Biochemist: The target is a bacterial WbqC family protein: MKKIAISQSNYIPWKGYFDLINSVDVFVLYDSAQYTKNDWRNRNLLMSKRGKQWLSIPVHHSTSLQIKQIQTADNIWWKKHWKTIEQLYCKAKFFELYRQPLCDLYHSLETEMSLSKINYKFILFVNKVLGIETEICFDDTFEHGSGQSEKLLAICQQLQATTYVSAPAAKSYLNESIFEEKNIHVSWFEYMSYPEYDQLGYQFEHTVSILDLLFNEGPRAKYYMMTFK

The starting binder is a nanobody, numbered sequentially rather than by an antibody scheme: QVQLQESGGGLVQPGGSLRLSCAASGSDFIIESMGWYRQAPGKQREQVATINPFGFIRYADSVKGRFTISRDNAKNTVYLQMNSLKPEDTAVYYCNAEHTDYDDDVENSWGQGTQVTVSS

Predicted structure:
Amino acid sequence: MKKIAISQSNYIPWKGYFDLINSVDVFVLYDSAQYTKNDWRNRNLLMSKRGKQWLSIPVHHSTSLQIKQIQTADNIWWKKHWKTIEQLYCKAKFFELYRQPLCDLYHSLETEMSLSKINYKFILFVNKVLGIETEICFDDTFEHGSGQSEKLLAICQQLQATTYVSAPAAKSYLNESIFEEKNIHVSWFEYMSYPEYDQLGYQFEHTVSILDLLFNEGPRAKYYMMTFK
Amino acid sequence: QVQLQESGGGLVQPGGSLRLSCAASGSDFIIESMGWYRQAPGKQREQVATINPFGFIRYADSVKGRFTISRDNAKNTVYLQMNSLKPEDTAVYYCNAEHTDYDDDVENSWGQGTQVTVSS
Repeated sequence: MKKIAISQSNYIPWKGYFDLINSVDVFVLYDSAQYTKNDWRNRNLLMSKRGKQWLSIPVHHSTSLQIKQIQTADNIWWKKHWKTIEQLYCKAKFFELYRQPLCDLYHSLETEMSLSKINYKFILFVNKVLGIETEICFDDTFEHGSGQSEKLLAICQQLQATTYVSAPAAKSYLNESIFEEKNIHVSWFEYMSYPEYDQLGYQFEHTVSILDLLFNEGPRAKYYMMTFK
Repeated sequence: QVQLQESGGGLVQPGGSLRLSCAASGSDFIIESMGWYRQAPGKQREQVATINPFGFIRYADSVKGRFTISRDNAKNTVYLQMNSLKPEDTAVYYCNAEHTDYDDDVENSWGQGTQVTVSS
């Protein structure tokens, strides 16, 4: 039995993204997809005293490119992001636990121009912190089919998947029957009711970066997620 | 600014069903969450159901199991299927969308509301 999920990379994604990762054996970053400007690929939300605030990696504008082809527009963004994170989260209960290793990660990205690789490195960092053992790989190491669902099926077959775990948003377009014809079960991931935690005393927001949860709950972060025991 | 247009309200008997829809329009915006809130006379507006762009759904306890929210991201439209309606569900139902322009704070837009009346 082998479960896989396939999704575009996101910058420091929300907790539900990591629940999807933890629900499968292999998580494929589908960065051969076309880049969408000002989407979740290069940015995400943090909490501030004024509400949700975007943290955005500057990229060269080109909607004709695939996500894997997108490059950062400068090499100082990591300093600005880190300074912002410190300012927003310095009073969070567990910020000091992650301060140095996360700062080191941001610093190491000074010479990394690939948005896709930046996202990958943050995903691996968070997986390690949460104890997620799922294999992360890129879609461009696989042959693709022709067509929207056929491309996903081809990846599943090459990975010898028995189950394709799909996020709910795909219900509007995924052709389940072609998977069933190849003896691959489509399982629809459900985001359950997440518990709330003390979010720096603010009015609670669920759809913010995983960093918010890590900084506020630290080693207990997994108890506020759905796929951990 | 995002403009929201609700439809589907009306008068129904207890036990009946209604389907609300809300389409969002406007210039260059990203919609994070969409949802439905309701306000009965003399009461504060309360959350009924919300859905984020990834499919995370929340329901008020009073409607769980009877109402179903769904979303079509391509059409920026949210739907509320209301089954087994009770007189207590009588209210004006408002569509809500959380959205941002680039580099702006997250903002909320509201529809004008659609009346749902459940009466014998």

Where does it sit?

Structural biologist: CDR1 lies against target N38 and W40. CDR2 also meets W40, along with target W14, Y191, Y194, E196, H206 and T207, while CDR3 reaches a strand bearing target K52 and W54. All structures and binding changes here are computed, not measured.

Biochemist: Would I30L/V106I be a gain or a loss for binding?

Structural biologist: A predicted gain. In CDR1, L30 trades the isoleucine's contact with target N38 for target W40 and W54. In CDR3, I106 still meets target K52 and now reaches W54. Both plausibly cover more of the greasy tryptophan rings, and this mutant becomes the baseline.

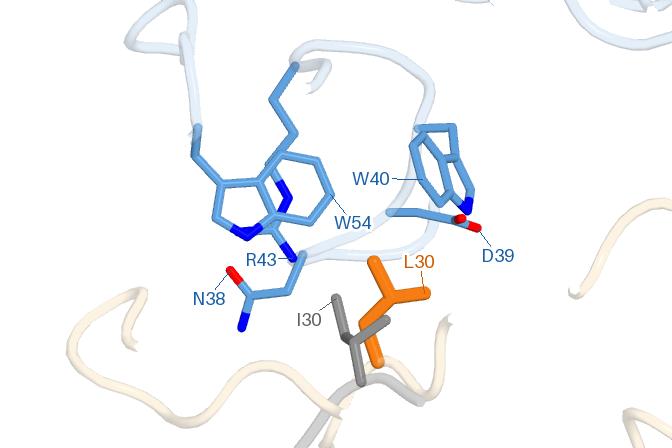
I30L near target N38, W40 and W54, with the old side chain gray, the new one orange and target residues blue. Throughout, dashed lines are the polar contacts of just the one model drawn; the text follows the consensus of the predictions, so the two can differ.

Biochemist: How does L30M/P53W alter recognition of the target?

Structural biologist: Predicted recognition is about the same. M30 keeps the leucine's contacts and adds target N38 and D39, while binder W53 in CDR2 rests on target W40 as the proline does. The extra bulk brings no net benefit, so the baseline stays.

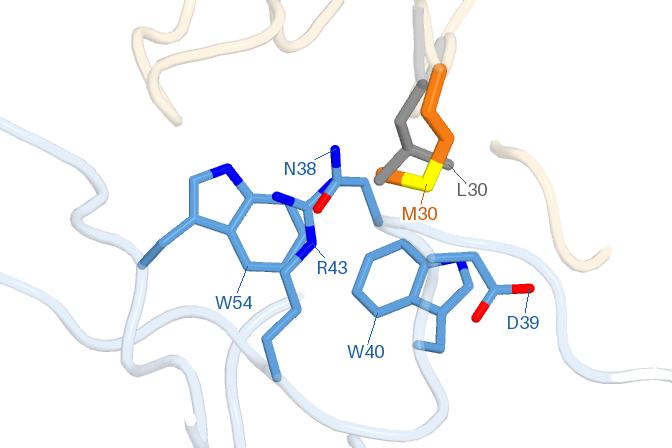
L30M near target N38, D39, W40 and W54.

Biochemist: Does L30I/G55L/R58Y make it bind better?

Structural biologist: No, predicted binding is far worse. I30 retreats from target W40 and W54 to N38. In CDR2, L55 meets target P168, which the glycine only grazes, and Y58 loses the arginine's contact with target H206. Binder E32 and P53 also leave W40, so uncovering that ring may be the cost.

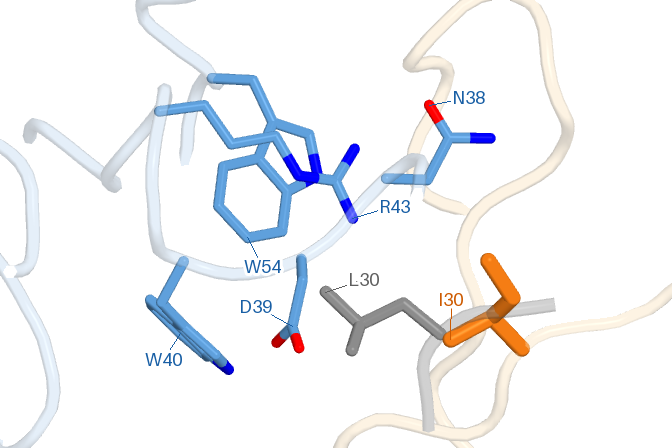
L30I near target N38, W40 and W54.

Biochemist: Is P53I/F54V/Y102D worth pursuing?

Structural biologist: No, it is predicted to bind far worse. Binder F54 spans target W14, W40, Y191 and T207, but valine reaches only W14, and binder N52 loses its hydrogen bond to T207. I53 keeps the contact with W40, and D102 in CDR3 gains a hydrogen bond to target N38. The missing phenyl ring is the likeliest cause.

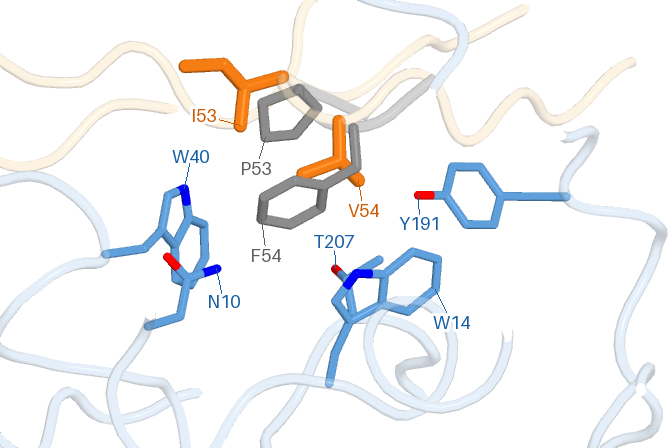
F54V and P53I near target W14, W40, Y191 and T207.

Biochemist: Does F56L/I57P/Y102D weaken the hold on the target?

Structural biologist: No, the modelled hold becomes firmer. In CDR2, L56 keeps the phenylalanine's contacts with target W14, Y191, Y194 and H206, so this aromatic patch accepts an aliphatic partner. P57 skims Y191, where isoleucine has no steady contact, and may stiffen the loop. D102 again bonds to target N38, which tyrosine only brushes. The credit can't be divided, and all three edits enter the baseline.

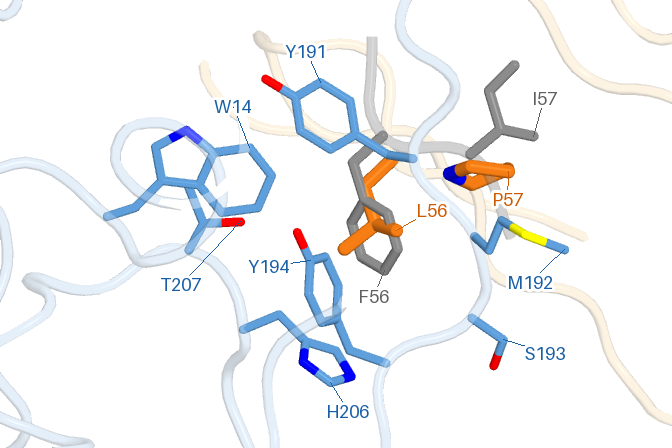
F56L and I57P near target W14, Y191, Y194 and H206.

Biochemist: Is E32Y/T100P a gain or a loss?

Structural biologist: A large predicted loss. Binder E32 in CDR1 lies against target W40 and W54, whereas tyrosine finds no stable partner. P100 in CDR3 still touches W54 but lacks the hydroxyl for threonine's hydrogen bond to it. The pose shifts, and binder L30 leaves both tryptophans.

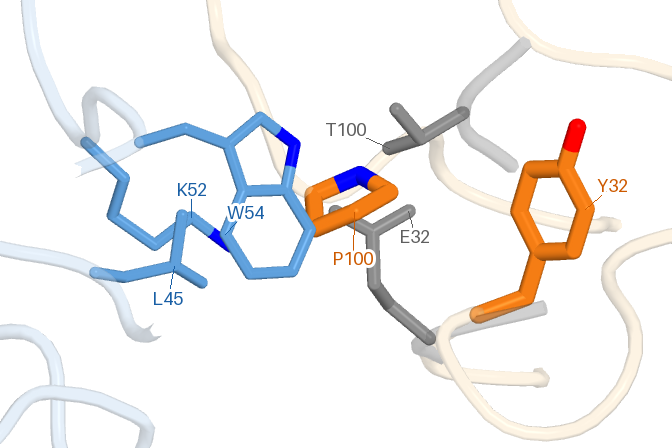
T100P and E32Y near target L45, K52 and W54, with the old binder laid onto the new pose.

Biochemist: What does L30H/E98M do to recognition?

Structural biologist: It worsens sharply in the model. H30 bonds to the backbone of target N38 and touches D39 and W40, but gives up W54. In CDR3, M98 lies against target K52 without the glutamate's salt bridge. The new hydrogen bond apparently can't repay those losses.

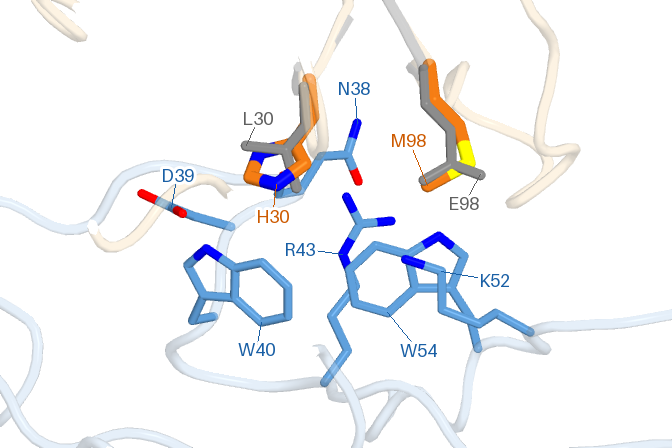
L30H and E98M near target N38, W40, K52 and W54.

Biochemist: Does G55K/D102P improve binding?

Structural biologist: No, computed binding falls steeply, and no reliable pose emerges. Proline can't reproduce the aspartate's bond to target N38, and lysine puts a long, charged chain where glycine just skims target Y191. Either might disturb its loop, but there are no contacts to judge by.

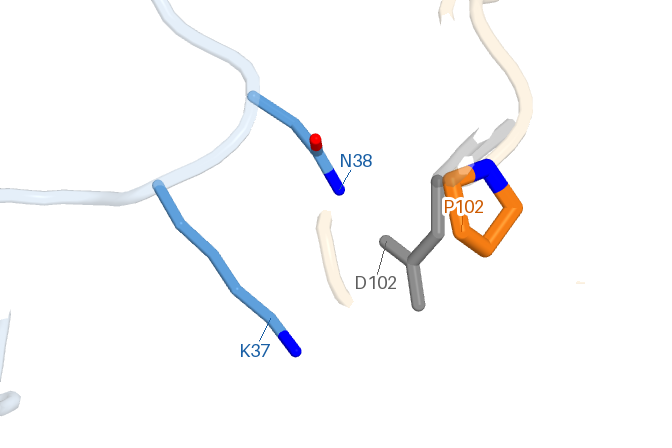
D102P near target K37 and N38.

Biochemist: Is N52L/R58D/E98G worth taking further?

Structural biologist: No, it is expected to bind much worse. Binder L52 loses the asparagine's hydrogen bond to target T207. D58 replaces the arginine's salt bridge to target E196 with a like charge that makes no steady contact, and G98 abandons target K52. Any of these could contribute.

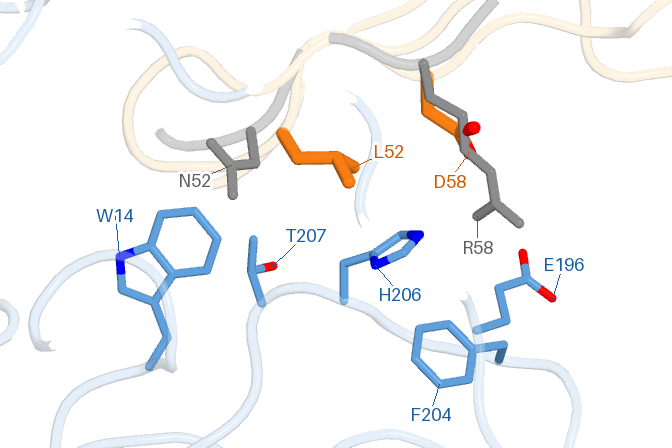
N52L and R58D near target E196, H206 and T207.

Biochemist: Does L56I/R58K loosen the hold?

Structural biologist: Yes, the predicted hold is greatly reduced. I56 keeps target W14, Y191 and Y194 but misses H206, and K58 loses target E196 despite keeping its charge. Binder E32 leaves target W40 and W54 for a salt bridge with K52, and binder N52 loses its bond to T207. Even conservative edits seem able to disturb distant contacts.

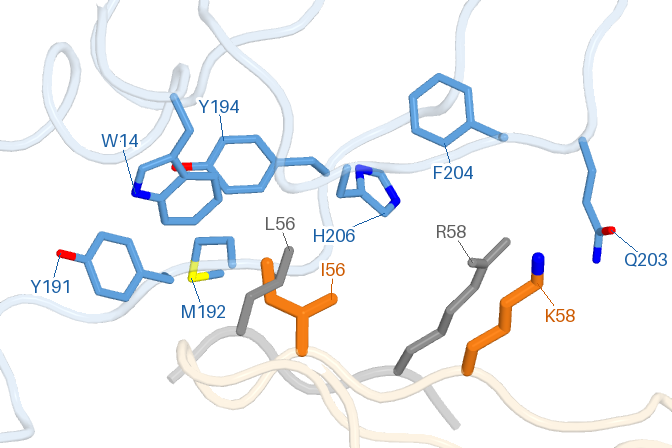
L56I and R58K near target W14, Y191, Y194, F204 and H206.

Biochemist: Would E32I/T100S be a gain or a loss?

Structural biologist: A gain, in the model. I32 exchanges target W40 for L45 and keeps W54, putting hydrocarbon rather than charge against greasy neighbours. S100 preserves threonine's hydrogen bond to W54 and adds one from its backbone to target N38. Binder D28 and L30 also engage N38, while D102 lets go. The pair joins the baseline.

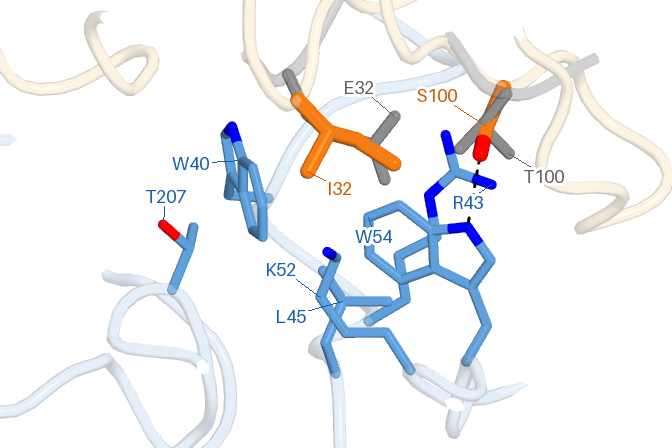
E32I and T100S near target W40, L45, K52 and W54.

Biochemist: How does F29V/R58N change recognition?

Structural biologist: Predicted recognition is essentially unchanged. F29 in CDR1 only grazes target N38, so valine gives up little. N58 loses the salt bridge to target E196, which suggests that bridge is dispensable here and cautions against blaming it for the earlier losses. The baseline stands.

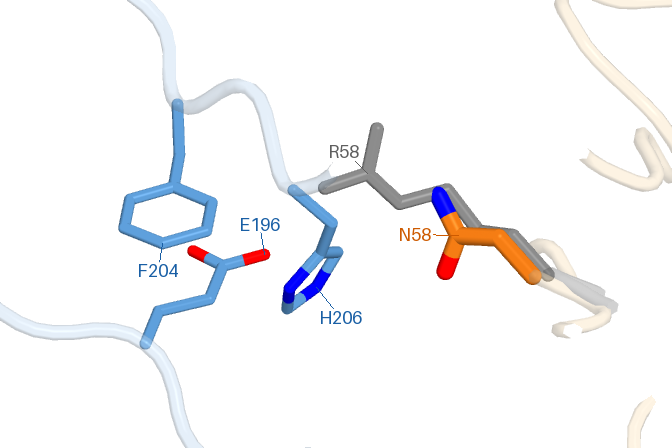
R58N near target E196, F204 and H206.

Biochemist: Does E98W/D104L make it bind better?

Structural biologist: No, predicted binding is far worse, with no dependable pose. In the baseline's CDR3, E98 pairs with target K52, while D104 pairs with target R43, bonds to S56 and rests on W54. Hydrophobic replacements would leave both positive charges without these partners.

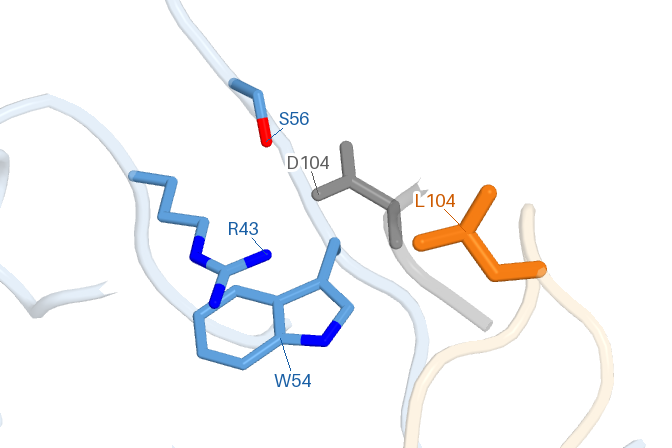
D104L near target R43, W54 and S56, laid onto the earlier design's pose.

Biochemist: Is F54N/D104F worth pursuing?

Structural biologist: No, it is predicted to bind far worse and has no settled placement. Asparagine is a small, polar substitute for binder F54 against target W14 and W40. Phenylalanine at binder 104 can supply neither the salt bridge to target R43 nor the bond to S56. Either loss might suffice.

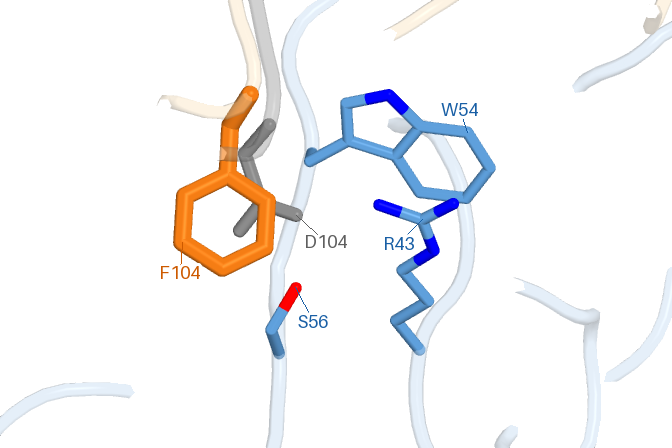
D104F near target R43, W54 and S56, laid onto the earlier design's pose.

Biochemist: Does N52K/E98D reduce the hold?

Structural biologist: Yes, the computed hold drops sharply, leaving the pose uncertain. Lysine may be too long for the asparagine's bond to target T207. Aspartate keeps the charge at binder 98 but may fall short of target K52.

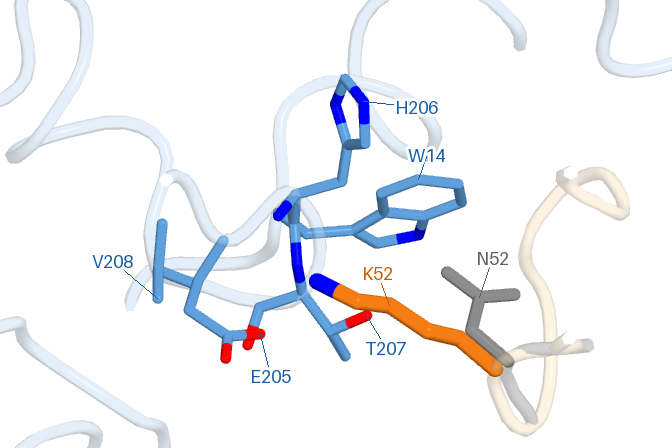
N52K near target W14, H206 and T207, laid onto the earlier design's pose.

Biochemist: Is L30R/N52Y/P53I a gain or a loss?

Structural biologist: A predicted loss. R30 keeps target N38 but loses the leucine's contacts with D39, W40 and W54. Binder Y52 touches target T207 without the hydrogen bond, while I53 still meets W40. Poorer tryptophan cover and the missing bond are plausible causes.

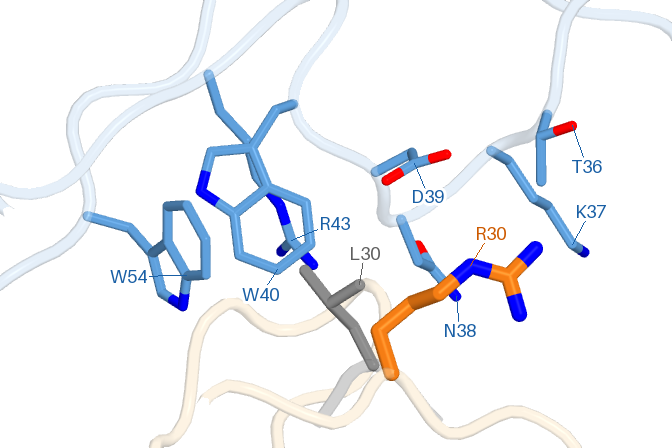
L30R near target N38, D39, W40 and W54.

Biochemist: How does E98Y/D101T/I106E affect recognition?

Structural biologist: Predicted recognition is far worse, and no trustworthy pose remains. Y98 removes the charge paired with target K52, and E106 puts a charge where isoleucine lies against K52 and W54. Binder D101 bonds to target R43 through its backbone, so threonine's effect is harder to infer.

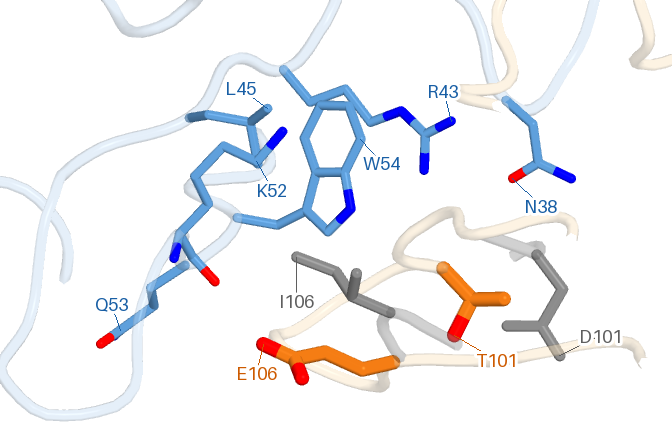
I106E and D101T near target R43, K52 and W54.

Biochemist: Which design comes out best?

Structural biologist: The baseline carrying I30L/E32I/F56L/I57P/T100S/Y102D/V106I. It has a confident modelled interface and is predicted to bind far better than the start: QVQLQESGGGLVQPGGSLRLSCAASGSDFLIISMGWYRQAPGKQREQVATINPFGLPRYADSVKGRFTISRDNAKNTVYLQMNSLKPEDTAVYYCNAEHSDDDDDIENSWGQGTQVTVSS

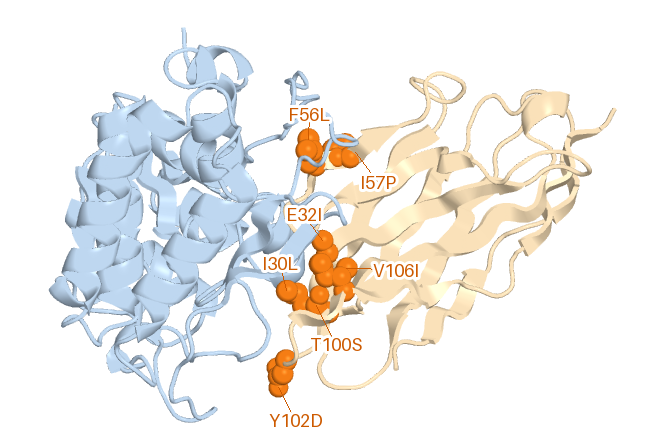
The whole final complex, with the target pale blue, the binder pale orange and side chains differing from the start as orange spheres.

Biochemist: So what does this target want from a binder?

Structural biologist: The predictions favor hydrophobic cover for its aromatic residues. That means leucine, or perhaps methionine, at binder 30 against target W40 and W54, and isoleucine at binder 32 and 106 around W54. In CDR2, it means phenylalanine at 54 against target W14 and W40, and leucine at 56 against W14, Y191, Y194 and H206.

They also favor well-placed polar partners: binder N52 for target T207, a small hydroxyl at binder 100 for target W54, binder E98 for target K52 and binder D104 for target R43 and S56. Binder 29 and 53 look more tolerant, and the salt bridge from 58 seems optional.

Avoid shrinking binder F54, replacing G55 with a long side chain, putting polar or charged residues at 30, or disturbing N52, E98 and D104. Because edits come in groups, each of these preferences is an inference rather than an isolated effect.